# Mutating a nanobody against a VapC family toxin

The target was a type II toxin-antitoxin system VapC family toxin from Candidatus Planktophila dulcis.

Target sequence: MATIVLDTSVLIALLKSGDTHHQSAVKATSVRNEYLISAVTLGEALISAFRINEQSGRRRHQLIAKVVSQIVPIDEEIAIHAAQIRAEKNLSLADALISATSYKKKAQLWSCDRDLVKSHRSAVLI

Starting nanobody, numbered sequentially along the chain: QVQLQESGGGLVQAGGSLRLSCAASGSSSHFLLMGWYRQAPGKQREFVAISLIMRTDYAGSVKGRFTISRDNAKNTVYLQMNSLEPEDTAVYYCNVVQDDTDYWGQGTQVTVSA

Here is the predicted structure of the unmutated complex.
Amino acid sequence: MATIVLDTSVLIALLKSGDTHHQSAVKATSVRNEYLISAVTLGEALISAFRINEQSGRRRHQLIAKVVSQIVPIDEEIAIHAAQIRAEKNLSLADALISATSYKKKAQLWSCDRDLVKSHRSAVLI
Amino acid sequence: QVQLQESGGGLVQAGGSLRLSCAASGSSSHFLLMGWYRQAPGKQREFVAISLIMRTDYAGSVKGRFTISRDNAKNTVYLQMNSLEPEDTAVYYCNVVQDDTDYWGQGTQVTVSA
Repeated sequence: MATIVLDTSVLIALLKSGDTHHQSAVKATSVRNEYLISAVTLGEALISAFRINEQSGRRRHQLIAKVVSQIVPIDEEIAIHAAQIRAEKNLSLADALISATSYKKKAQLWSCDRDLVKSHRSAVLI
Repeated sequence: QVQLQESGGGLVQAGGSLRLSCAASGSSSHFLLMGWYRQAPGKQREFVAISLIMRTDYAGSVKGRFTISRDNAKNTVYLQMNSLEPEDTAVYYCNVVQDDTDYWGQGTQVTVSA
């Protein structure tokens, strides 16, 4: 059993049956592991649901909370590390925060984004 | 459209066992969440068990007595109910979630006599 951080692309792929990476994401996560997300991933995943209405956003939040083992808050250590990562690599702040979270948790990072996978030491392309 | 067909309910004496089945059709084998809920007369529908791709979870009142499992090839979720008590008497509903939408079966009656 390993500790895995799912980035936003993998989480969306799991939640949306029409997503291009849906089958790959479902297959990859069918192995029993500890699956975590960053709080920034939670926020990104909820945007489209809240755009529908408040109830849809709350329902997706409840589903995500059941699906993953932990939603990791962004603390000062993660924020500082994300800043260092973004200063040295061409990543968005969101991706840098997700990468920093994965390092803090000593987790493998799973992503559908080739650039993030290339930029992170212990990452798997989904 | 996702359609759910429950089976396996019935009358059983306390201490007995039943196995519920729920077959899902009209979609792929990629349901994130398949689960069971129950509703006794005069009560609200309550959670029983959930099978996610990554883990399972149970209501405290059924832990150790009920086991949820799934067969992804058949898009079917099962609930093995052991050591049944009269308090388990309820209509049991299958639930799946796809694309933020809950789908429910019609329910199957489980009656546990003393």

All structures and binding outcomes here were predicted by computation, and none was measured in an experiment.

## 1. L32F/L33R/D100T

The calculation disfavored L32F/L33R/D100T relative to the starting design, which served as the first reference. In that reference, the binder's CDR1 residues L32 and L33 rested against target V67 and grazed target L63, respectively, while D100 in CDR3 formed a salt bridge with target R60. The variant could not be placed reliably, so its contacts were unknown. Threonine gave up the bridging charge and arginine put a charge near a hydrophobic residue; either might have hurt.

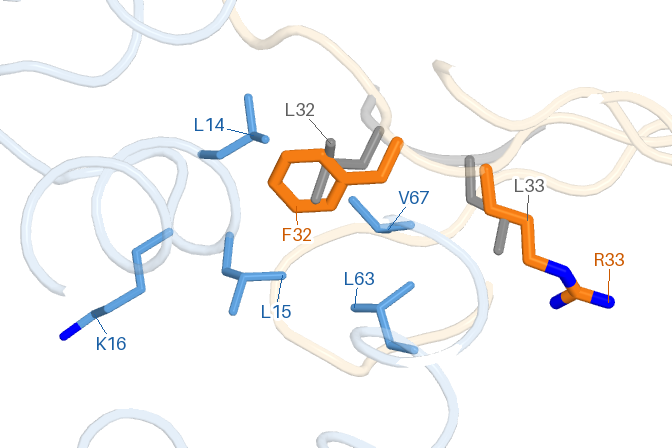
L32F and L33R near target L15, L63 and V67, with old side chains in gray, new ones in orange and target residues in blue. In every panel, a dashed line is a polar contact in that particular model; the text follows the consensus of the predictions, so the two can differ.

## 2. I53V/D99Y

I53V/D99Y was also disfavored. The binder's I53, in CDR2, had lain against target V26, T29 and S30, and its D99, in CDR3, had hydrogen bonded to both the backbone and side chain of target S17. No dependable binding mode emerged. Valine has less reach than isoleucine, and a bulky tyrosine probably could not reproduce aspartate's short-range hydrogen bonds.

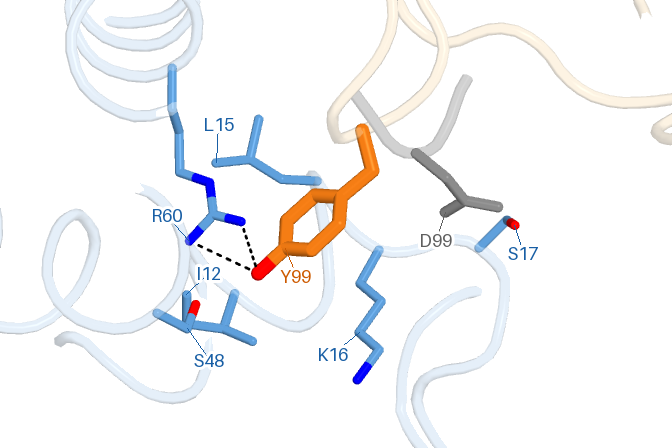
D99Y shown with target K16, S17 and R60.

## 3. L32Y/T56Y/D100I

The variant L32Y/T56Y/D100I was disfavored by the calculation, and its position on the target was uncertain. The binder's T56, in CDR2, had no stable contact to lose. Tyrosine at 32 may have been too large for leucine's place against target V67, and isoleucine at 100 could not pair with the charge of target R60.

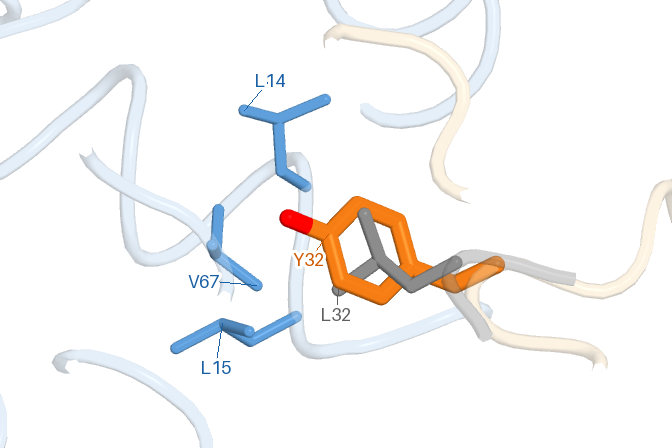
L32Y beside target L14, L15 and V67.

## 4. L33Y/I53L/D99P

With L33Y/I53L/D99P, the result was again disfavored. The mutations altered the binder's light contact with target L63, its packing around target T29 and its hydrogen bonds to target S17, and left no trustworthy complex to inspect. Proline was a plausible culprit, since it has no polar side chain and restricts the loop backbone, but it was not tested alone.

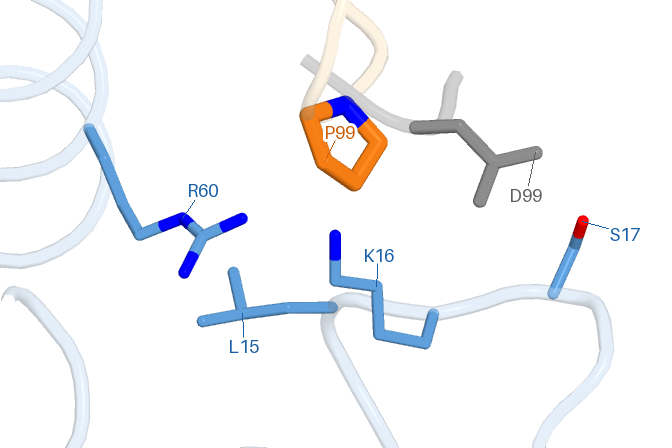
D99P near target K16, S17 and R60, with the variant laid onto the earlier design's pose.

## 5. I50P/D99S

The calculation disfavored I50P/D99S and found no convincing placement for it. The binder's I50, at the start of CDR2, had only brushed target K66, so proline there may have mattered more to the nanobody's own fold. Serine at 99 can form hydrogen bonds, but it is shorter than aspartate and uncharged, and may have served target S17 poorly.

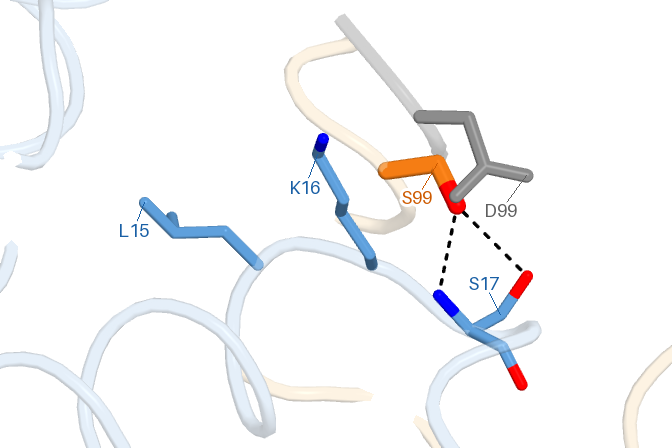
D99S alongside target L15, K16 and S17.

## 6. I53N/D99L

I53N/D99L was disfavored too, with its binding mode unresolved. It made the binder's hydrophobic contact with target V26, T29 and S30 polar, and made the hydrogen-bonding partner of target S17 hydrophobic. Either mismatch could explain the outcome.

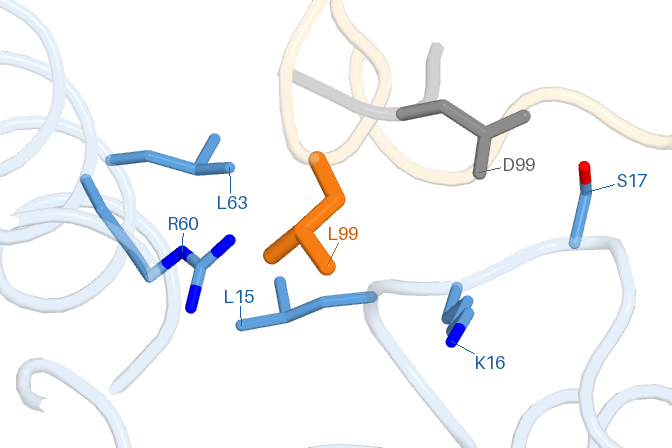
D99L among target K16, S17, R60 and L63.

## 7. L32I/R55D/D100M

The combination L32I/R55D/D100M was disfavored by the calculation. In CDR2, the binder's R55 had leaned on target K66 and hydrogen bonded to its backbone. Aspartate cannot donate such a bond, methionine at 100 cannot form a salt bridge with target R60, and isoleucine at 32 changed the shape presented to target V67. The predicted complex was too uncertain to show which mattered.

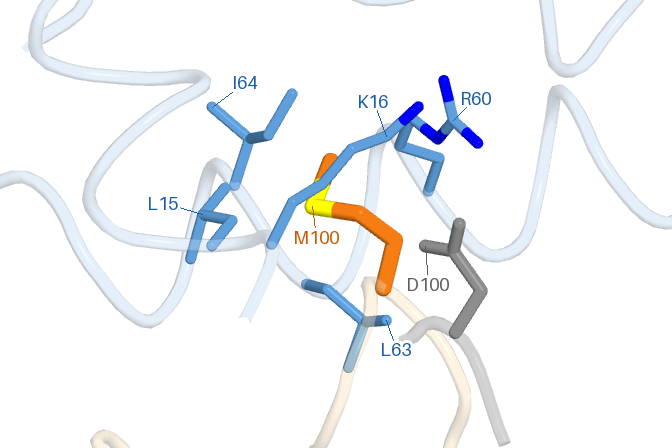
D100M with target K16, R60 and L63.

## 8. L32P/R55Y/D99T

L32P/R55Y/D99T was likewise disfavored, leaving the starting design as the reference. It replaced the binder's partners for target V67, K66 and S17 together, and could not be positioned with any certainty. Proline may have distorted CDR1, while tyrosine and threonine, although polar, probably could not match the hydrogen-bond geometry of arginine and aspartate.

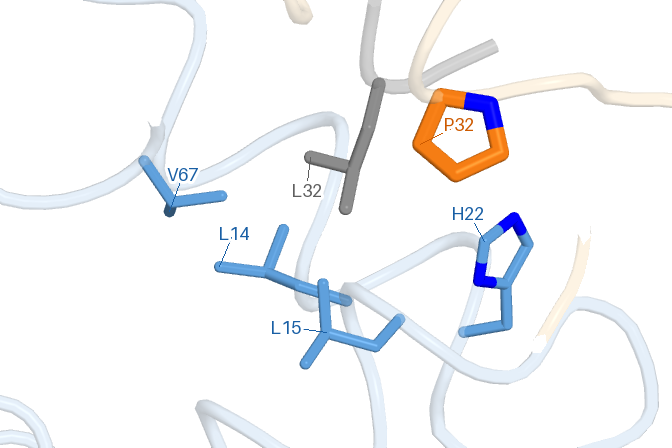
L32P near target L14, L15, H22 and V67.

## 9. H30N/Q98M

The calculation was essentially indifferent to H30N/Q98M, and the reference stayed. In CDR1, the binder's H30 had rested on target V26, whereas N30 only skimmed target H22. In CDR3, Q98 had packed against target S17, which M98 merely brushed. Both contacts thinned at little apparent cost, suggesting that neither was essential.

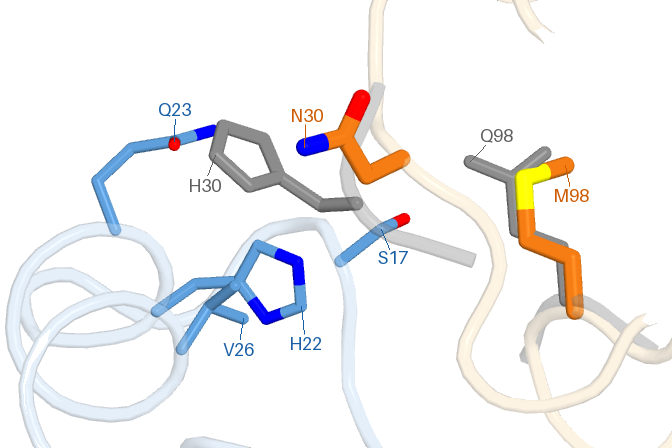
H30N and Q98M with target S17, H22, Q23 and V26.

## 10. H30Y/M54A

H30Y/M54A was favored by the calculation and became the reference. The binder's Y30 kept histidine's contact with target V26, offering a larger ring to that hydrophobic side chain. In CDR2, M54 had reached target T29, Y35 and V67; the much smaller A54 lay against target R32 instead. The binder's I53 also lost contact with target V26 and S30.

These losses made the gain hard to explain from contacts alone. Removing methionine's bulk may have let CDR2 settle differently, but the two mutations were not separated.

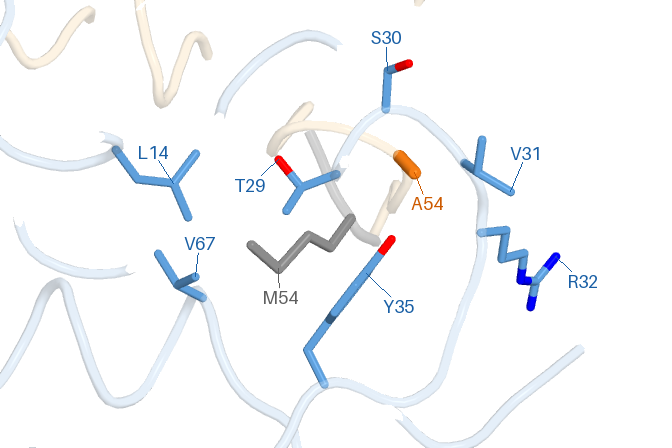
M54A surrounded by target T29, R32, Y35 and V67.

## 11. L32V/L33R/R55K

The calculation strongly disfavored L32V/L33R/R55K against the new reference, and no reliable complex was obtained. Valine shortened the binder side chain facing target V67. Arginine at 33 introduced a positive charge where leucine had lightly touched target L63 and the positive K66. Lysine at 55 kept arginine's charge but lacked its broad guanidinium group, which may have been needed for the hydrogen bond to the backbone of target K66.

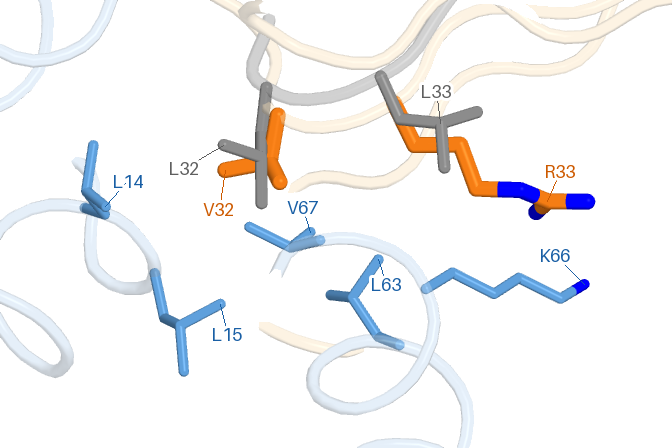
L32V and L33R near target L63, K66 and V67.

## 12. L33F/D100E

L33F/D100E was favored and was carried forward as the reference. Where the binder's L33 had made only glancing contacts, F33 packed against target L63, K66 and V67, although neighboring L32 lost its contact with target V67.

The binder's D100 had paired with target R60. E100 kept that salt bridge, added another to target K16, lay against target L63 and hydrogen bonded through its backbone to target R59. Glutamate's extra methylene plausibly let the same charge reach both basic residues, though either mutation could have supplied the gain.

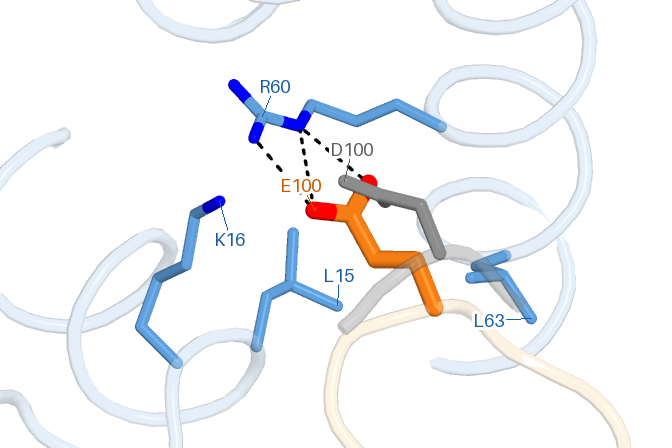
D100E with target L15, K16, R60 and L63.

## 13. L52V/I53L

The calculation favored L52V/I53L, making it the next reference. In CDR2, the binder's L52 had contacted target K66, and the shorter V52 contacted both K66 and V67. Leucine at 53 kept isoleucine's contact with target T29 but exchanged target V67 for Y35. Elsewhere, binder F33 gained contact with target L15, and binder R55 with target S69.

Both mutations preserved hydrophobic character, so the benefit probably came from shape. I53L had also appeared in the disfavored variant 4, where its companion mutations or the different background may have masked its effect.

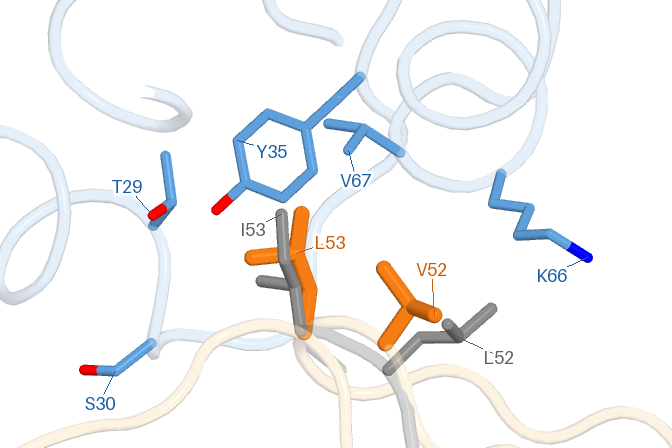
I53L and L52V against target T29, Y35, K66 and V67.

## 14. S28N/E100W

S28N/E100W was disfavored by the calculation. At binder position 28, in CDR1, a faint contact with target H22 gave way to an equally faint one with target S17. W100 packed against target L15 and R60, but lost glutamate's salt bridges to target K16 and R60, its backbone bond to R59 and its contact with L63. Binder L53 gained target L14, while binder F33 lost target K66. The likeliest reading was that aromatic packing could not make up for the missing charge at 100.

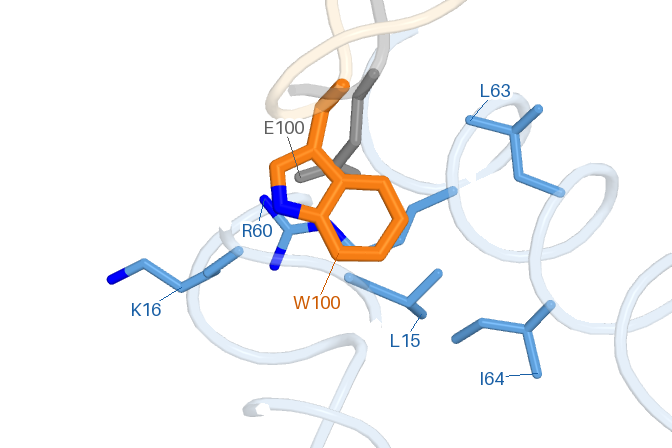
W100, from the mutation E100W, beside target L15, K16, R60 and L63.

## 15. S28R/F33L/D102E

S28R/F33L/D102E was favored, and it replaced the reference. The binder's S28 had grazed target H22, and R28 made no lasting contact. Restoring leucine at 33 kept the contact with target K66 but gave up L15, L63 and V67. In CDR3, D102 had formed a salt bridge with target R59, whereas the longer E102 paired with target K66.

Around these sites, binder L32 regained target V67, L53 gained target L14 and A54 gained target V31. Binder V52 lost target K66, L53 lost target T29 and R55 lost target S69. No single mutation could be credited for this rearrangement, but phenylalanine at 33 was evidently dispensable.

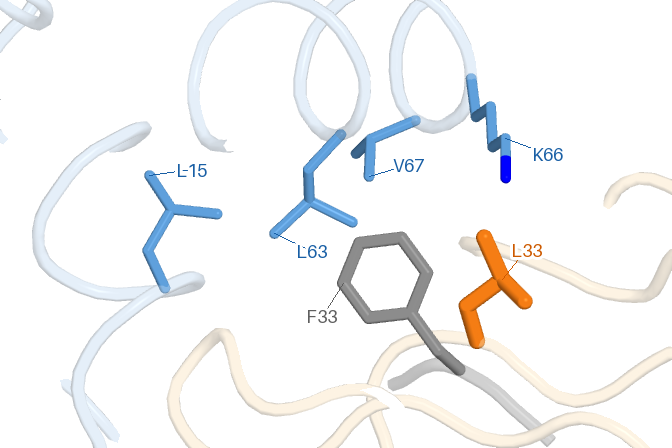
F33L facing target L15, L63, K66 and V67.

## 16. R55E/V97W

The calculation disfavored R55E/V97W by a wide margin. The binder's R55 had hydrogen bonded to the backbone of target K66 and V67. E55 lost those bonds and instead lay against target R32, forming a salt bridge with it. In CDR3, W97 kept valine's contact with target L63 and added Q62, while binder E100 shifted its packing from target L15 and L63 to R60. The new salt bridge may have been a poor trade for the backbone bonds, or tryptophan may have crowded CDR3.

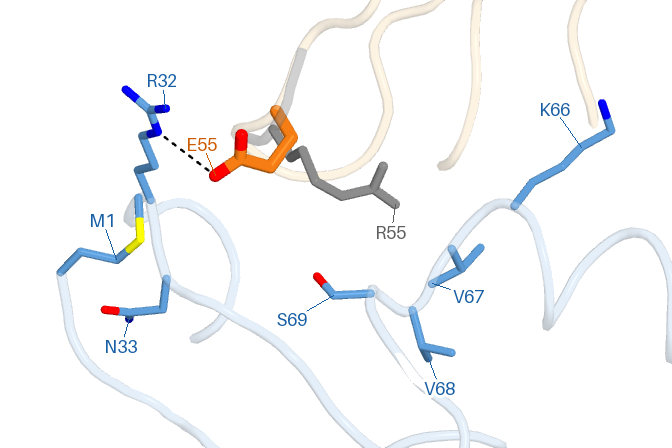
R55E with target R32, K66, V67 and S69.

## What the predictions favor

The best design was variant 15, which carried S28R/H30Y/L52V/I53L/M54A/D100E/D102E relative to the start. It was strongly favored over the starting design, and its interface was predicted with confidence.

Final sequence: QVQLQESGGGLVQAGGSLRLSCAASGSRSYFLLMGWYRQAPGKQREFVAISVLARTDYAGSVKGRFTISRDNAKNTVYLQMNSLEPEDTAVYYCNVVQDETEYWGQGTQVTVSA

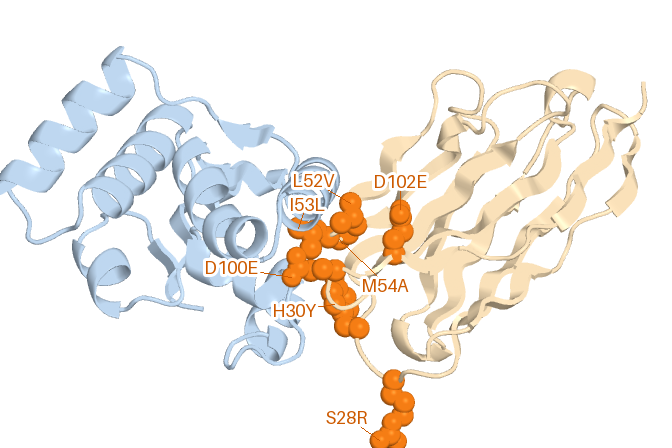
The whole final complex, with the target in pale blue, the binder in pale orange and side chains that differ from the start as orange spheres.

The predictions favor modestly sized hydrophobic side chains around target V67, supplied by binder L32, V52 and L53, with L53 also reaching target L14 and Y35. Binder L33 meets target K66, V97 meets target L63, and the small A54 fits against target V31 and R32. Binder Y30 covers target V26, although that contact looked less critical.

They also favor precisely placed polar groups. Binder R55 hydrogen bonds to the backbone of target K66 and V67, and binder D99 to target S17. Acidic CDR3 residues complement the target's basic ones, with E100 bridging K16 and R60 and E102 pairing with K66.

The changes to avoid are replacing binder L32, R55 or D99, removing the negative charge at 100, and placing arginine at 33. Every variant that did one of these was disfavored, but each carried other mutations too, so these remain inferences from predicted trends.